User: What surface does this minibinder cover on its target, a BTB/POZ protein from Glomeromycetes?

Target: MTTQLNLDRENEVMFAREETIILNVGGVKYETYPSTLTAFPDTLLGTMFQERNREMLHPKNGNEYFIDRNGYAFRYILEFYRNGKILWSDRADKNLVAVTREELDQEIDYFQIPVKDIAVTSV

Starting binder: MSSEEEEEEERKRMLKEFLESLEKQLEELGDDSPEFRKKIKKEIEEVKRVLEEGGDLDEIQSVLIEDLAEVLLARHREKRRRR

Modelled complex:
Amino acid sequence: MTTQLNLDRENEVMFAREETIILNVGGVKYETYPSTLTAFPDTLLGTMFQERNREMLHPKNGNEYFIDRNGYAFRYILEFYRNGKILWSDRADKNLVAVTREELDQEIDYFQIPVKDIAVTSV
Amino acid sequence: MSSEEEEEEERKRMLKEFLESLEKQLEELGDDSPEFRKKIKKEIEEVKRVLEEGGDLDEIQSVLIEDLAEVLLARHREKRRRR
Repeated sequence: MTTQLNLDRENEVMFAREETIILNVGGVKYETYPSTLTAFPDTLLGTMFQERNREMLHPKNGNEYFIDRNGYAFRYILEFYRNGKILWSDRADKNLVAVTREELDQEIDYFQIPVKDIAVTSV
Repeated sequence: MSSEEEEEEERKRMLKEFLESLEKQLEELGDDSPEFRKKIKKEIEEVKRVLEEGGDLDEIQSVLIEDLAEVLLARHREKRRRR
């Protein structure tokens, strides 16, 4: 396999990036863009990070927001924002930190993720 | 002259501004859920007490973030339900 450097335009193509934020969910840190969250404004985080609301927020260290919730379950919540749906399977990979469906449902309710946007692989 | 003391005072100032924003947002919220409003007001009273008497500022910030997010979402949904 040849080592390929895609050097030309990639070094020059830096999108003007909005600044990332850190969601510290129960001690598990997730880095994302505010725009990832605001794409779904009818949710707790989507409303919270609307541009008009951000100046009311006072993060630690300039960009860190502590949320006292289940950080392992939050990986599914963040995937909703990234993909538009939650993909759940009760055959979850045993190599991941275990999250029960009940634990996930509690976080779905807390973050107020629309039920219609949950893709459940029922087995 | 301690930078930790200066950071704490600045942080308290920021948390008071955070609290004021929450109170304003709550005032502008309609009254669809009296129990929700009562919960938020109770938590506001607790935040005020801790800011005045001392306590865990990380805990206060967490409460304020949660409460503000909940109030803002309630206001957002209030506008959507009008339809």

Reply: It covers a largely hydrophobic patch including target L44, M48, M56, F66 and Y110, along with polar D42, H58 and Q112. Binder helix 3 supplies most of the contact, helped by helix 1. All structures and effects on binding here come from computation rather than experiment.

User: What does K39->I + I65->T do to the binder?

Reply: It is predicted to weaken binding greatly. Binder I65 in helix 3 rests against target M48 and Y65, while K39 in helix 2 has no lasting contact. The candidate cannot be placed reliably, and neither change can be blamed alone.

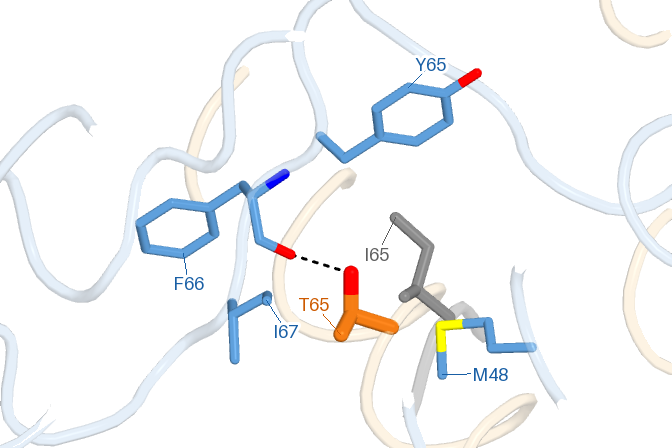
I65->T near target M48, Y65 and F66, with the old side chain gray, the new one orange and target residues blue. Here and below, any dashes link polar atoms that lie close in one sampled model; a bond that most other predictions lack is treated as absent in the text.

User: And S21->L + E70->D?

Reply: This comes out far behind in the prediction, with no dependable binding position. Binder S21 in helix 1 meets target M56, and E70 in helix 3 grazes target L44 and Y110. Leucine may crowd its site, or the shorter aspartate may fit poorly.

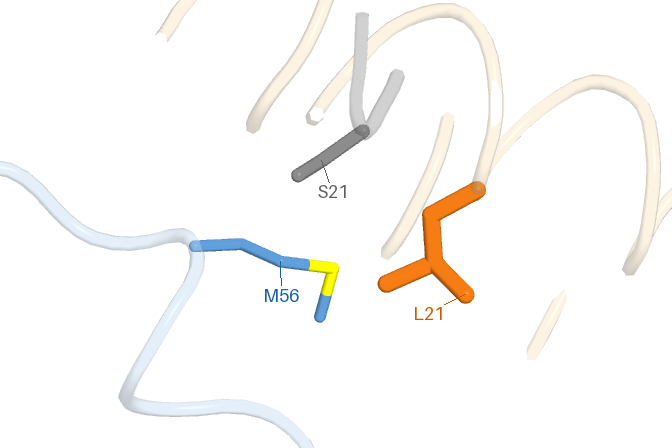
S21->L beside target M56.

User: How about F18->Y + R80->Y?

Reply: The pair is expected to reduce affinity sharply. Binder F18 in helix 1 lies against target L57 and H58, and R80 in helix 3 brushes target D42. An added hydroxyl or a lost positive charge could matter, but the new contacts are uncertain.

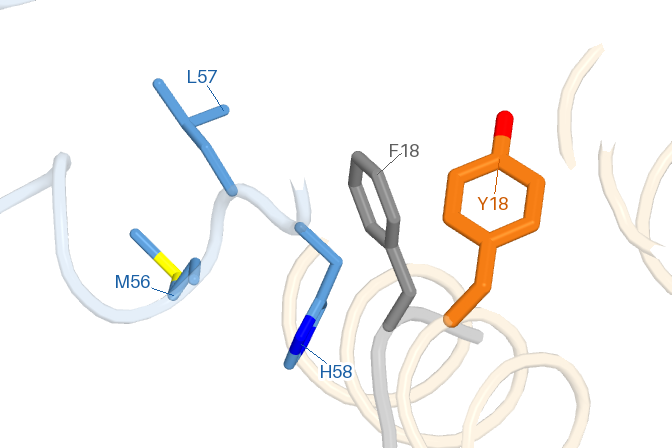
F18->Y overlaid on the parent's pose, near target M56, L57 and H58.

User: What about E17->Q + F18->I?

Reply: This candidate is expected to be a much weaker binder, and its placement is unclear. Binder E17 only skims target H58, so losing the neighbouring F18 ring is a plausible cause, though unproven.

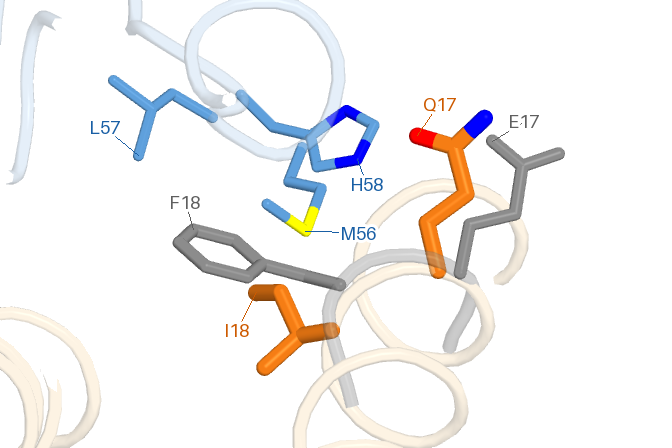
E17->Q + F18->I overlaid on the parent's pose, near target M56, L57 and H58.

User: And E35->R + E70->M?

Reply: It comes out ahead in the prediction and becomes the parent sequence, the base for further changes. Binder M70 settles against target L44 and Y110, which glutamate hardly reaches, suggesting that a flexible nonpolar chain suits this spot. Position 35 in helix 2 has no stable contact either way, though its contribution cannot be excluded.

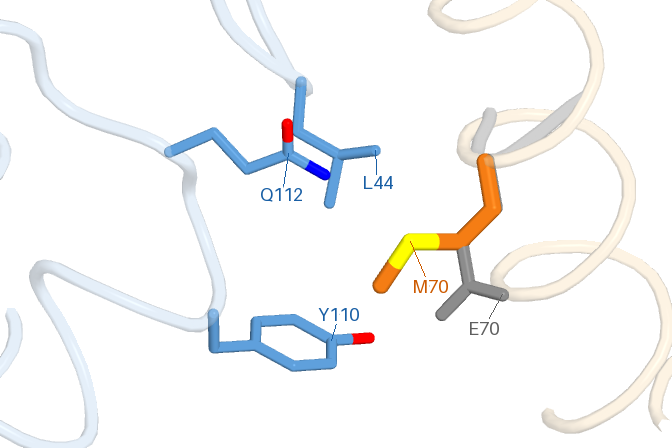
E70->M near target L44, Y110 and Q112.

User: What follows from E66->Q + R77->A?

Reply: Binding is predicted to weaken severely, leaving no reliable pose. In helix 3, binder E66 leans on target Y110, while R77 forms a salt bridge with target D42 and hydrogen bonds to its backbone and to target Q112. Alanine cannot make those links, which may explain the loss.

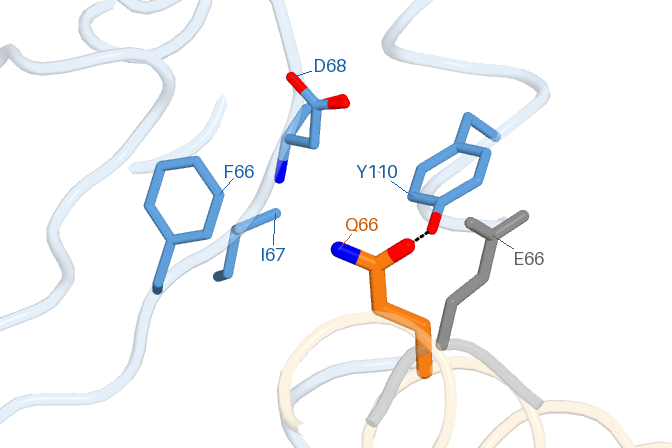
E66->Q near target F66, D68 and Y110.

User: What about Q25->W alone?

Reply: It is expected to reduce affinity greatly. Binder Q25 in helix 1 sits against target M56. Tryptophan may be too bulky there, although no trustworthy pose shows this.

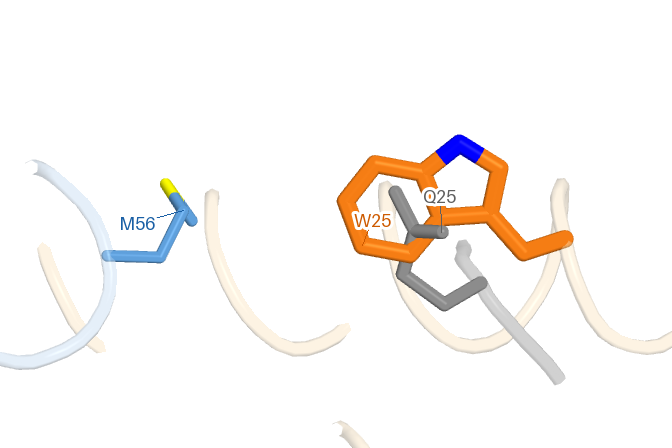
Q25->W beside target M56.

User: And A69->G?

Reply: This is predicted to strengthen binding, and it joins the parent sequence. Binder A69 in helix 3 nestles against target L44 and M48, whereas glycine scarcely touches them. The contacts do not explain the gain.

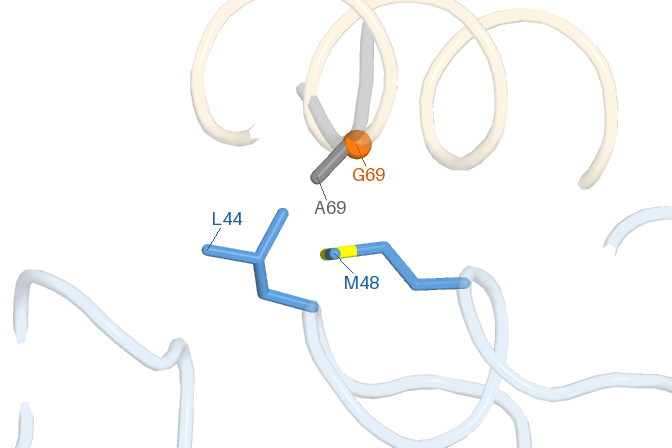
A69->G beside target L44 and M48.

User: How does K39->I + L68->H fare?

Reply: It comes out far behind in the prediction, without a clear placement. Binder L68 in helix 3 presses on target M56 and L57, nonpolar partners that may suit histidine poorly. The change at 39, outside the interface, could also contribute.

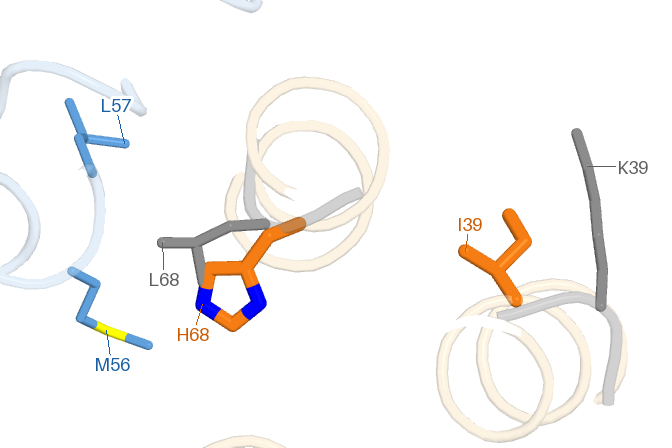
K39->I + L68->H, with target M56 and L57 drawn.

User: And L73->Y + H76->T?

Reply: This candidate is expected to be a far weaker binder. In helix 3, Y73 keeps leucine's contacts with target D42, T43, T47 and Q112 and adds a hydrogen bond to Q112, but loses target L44. T76 gives up histidine's contact with target D42 and merely grazes target T47 and R52. Binder M70 also loses L44, and binder R77 its hydrogen bond to Q112, so the larger ring may disturb its neighbours.

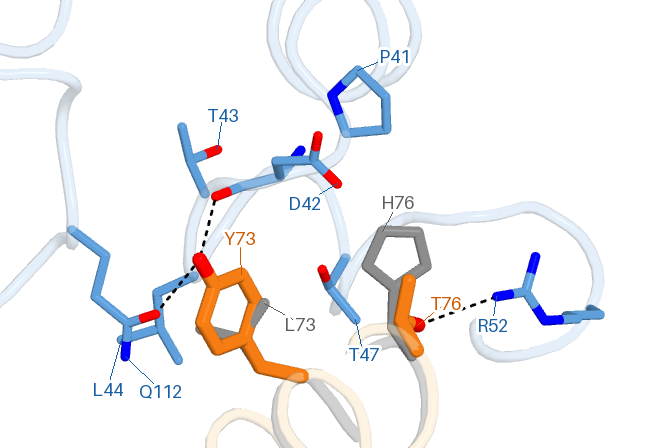
L73->Y + H76->T near target D42, L44, T47, R52 and Q112.

User: What about I65->T + G69->A?

Reply: Together they are expected to enhance affinity, and both enter the parent sequence. Restored binder A69 regains its fit against target L44 and M48. T65 loses isoleucine's contact with target Y65 and just brushes M48, while binder M70 slips off L44. Since glycine is favored at 69 alongside I65, the two positions may be coupled, perhaps competing for room.

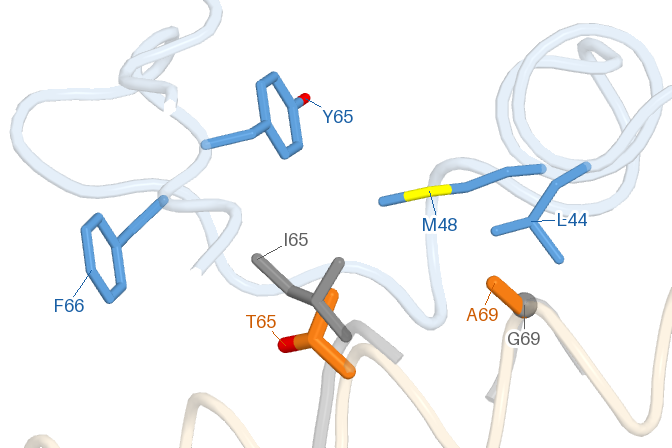
I65->T + G69->A near target L44, M48, Y65 and F66.

User: What does K39->I do by itself?

Reply: It is predicted to weaken binding drastically, and the binder's position becomes uncertain. K39 has no persistent target contact, so the interface offers no explanation; an effect on the binder's fold is possible. This change could account for the earlier losses that include it.

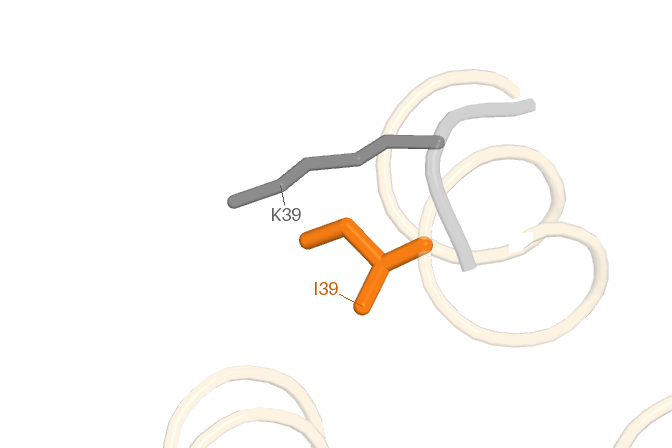
K39->I overlaid on the parent's pose, with no target residue close enough to draw.

User: And K39->I + V47->I?

Reply: The pair comes out far behind in the prediction, again with no settled pose. Neither original helix 2 residue holds the target, and V47->I does not rescue K39->I.

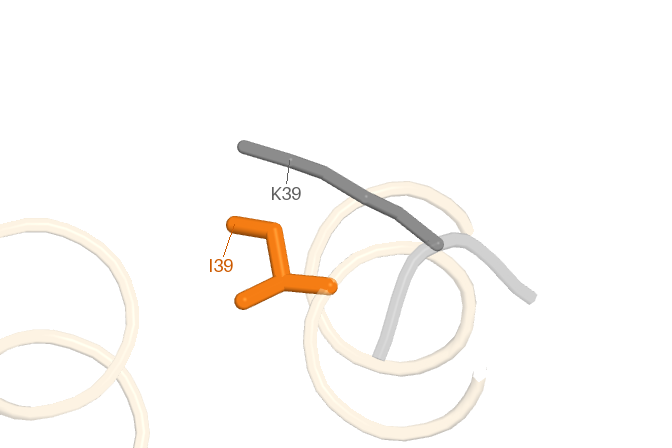
K39->I from this pair, overlaid on the parent's pose with no target residue nearby.

User: How about E9->A + E66->T?

Reply: It is expected to reduce affinity greatly. Binder T66 still touches target Y110 but lacks glutamate's hydrogen bond, perhaps being too short. Binder S21, Q25 and L72 all lose target M56, while binder F18 gains it and Q61 gains packing against target H58, suggesting a shifted fit. Position 9 in helix 1 has no steady contact before or after.

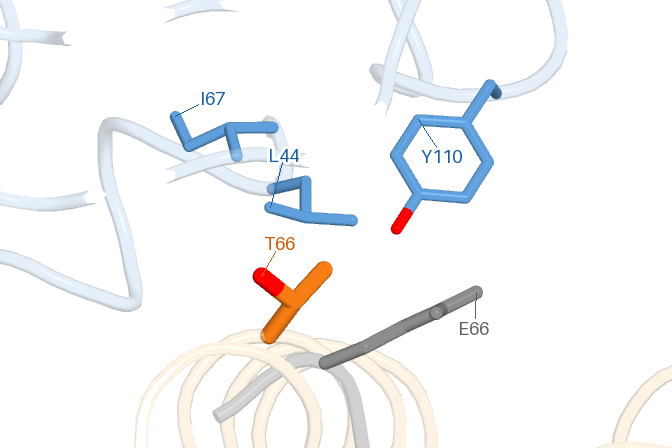
E66->T near target L44, I67 and Y110.

User: And G30->D + K39->I?

Reply: This is expected to be a much weaker binder, with no reliable placement. Binder G30 lies in a loop and, like K39, lacks lasting target contact. K39->I is enough for such a loss, so the aspartate's effect is unknown.

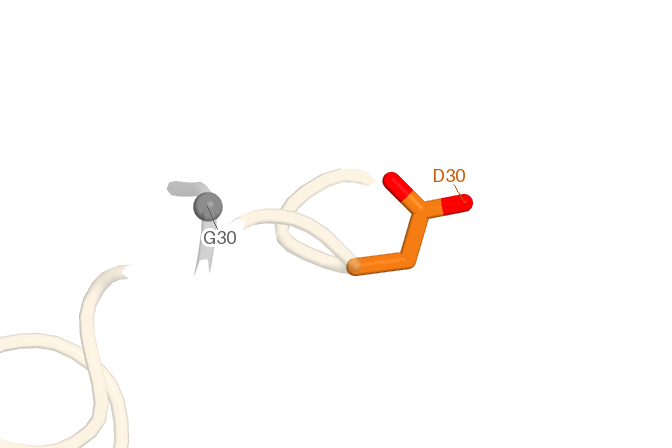
G30->D overlaid on the parent's pose, with no target residue nearby.

User: What about E45->D + L68->H?

Reply: Binding is predicted to weaken sharply, and the new contacts are unresolved. Binder E45 in helix 2 has no stable contact, whereas L68 rests on target M56. A loss without K39->I adds to the suspicion that histidine suits this site poorly, though it is not isolated.

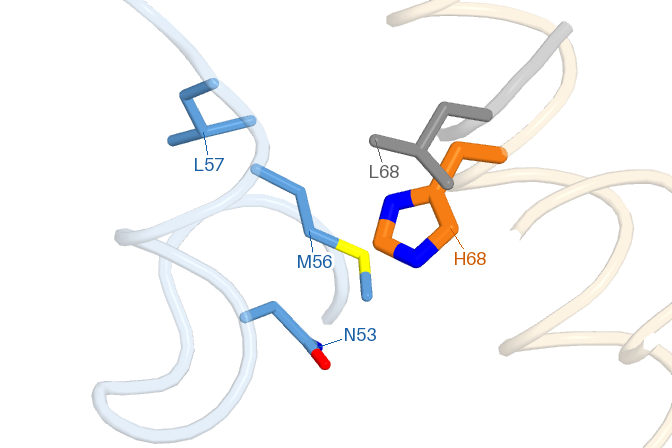
L68->H near target N53, M56 and L57.

User: Which design is best overall?

Reply: The one carrying E35->R + I65->T + E70->M, with alanine back at 69. It is expected to be a much stronger binder than the start, and its interface is modelled with confidence.

Final binder: MSSEEEEEEERKRMLKEFLESLEKQLEELGDDSPRFRKKIKKEIEEVKRVLEEGGDLDEIQSVLTEDLAMVLLARHREKRRRR

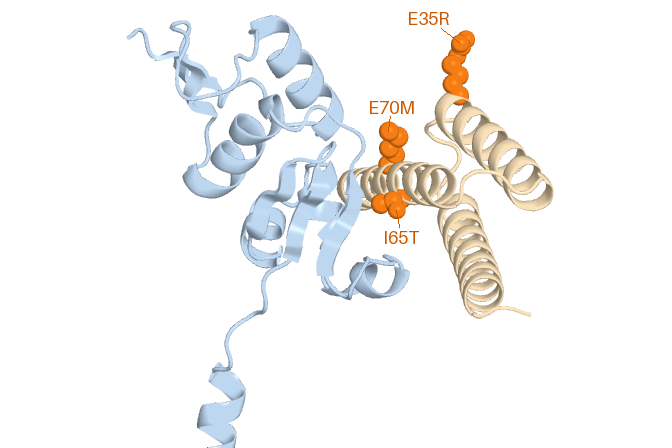
The final complex, with the target pale blue, the binder pale orange and side chains that differ from the start as orange spheres.

User: What does this target want from a binder?

Reply: The predictions favor a nonpolar face on binder helix 3: L68 and L72 against target M56, small A69 against target L44 and M48, methionine at 70 against target Y110, and L73 against target T43, L44 and T47. Threonine is preferred to isoleucine at 65 when 69 is alanine.

Polar links surround that face. Binder Q61 hydrogen bonds to the backbone of target H58, binder E66 to target Y110, and binder R77 to target Q112, while R77 and R80 form salt bridges with target D42. Helix 1 adds M14 and aromatic F18 against target H58, and modestly sized S21 and Q25 against target M56.

The predictions argue most directly against Q25->W and K39->I. With less certainty, since these changes come in pairs, they also disfavor replacing F18, enlarging S21 or L73, putting histidine at 68, shortening E66 and removing the arginine at 77.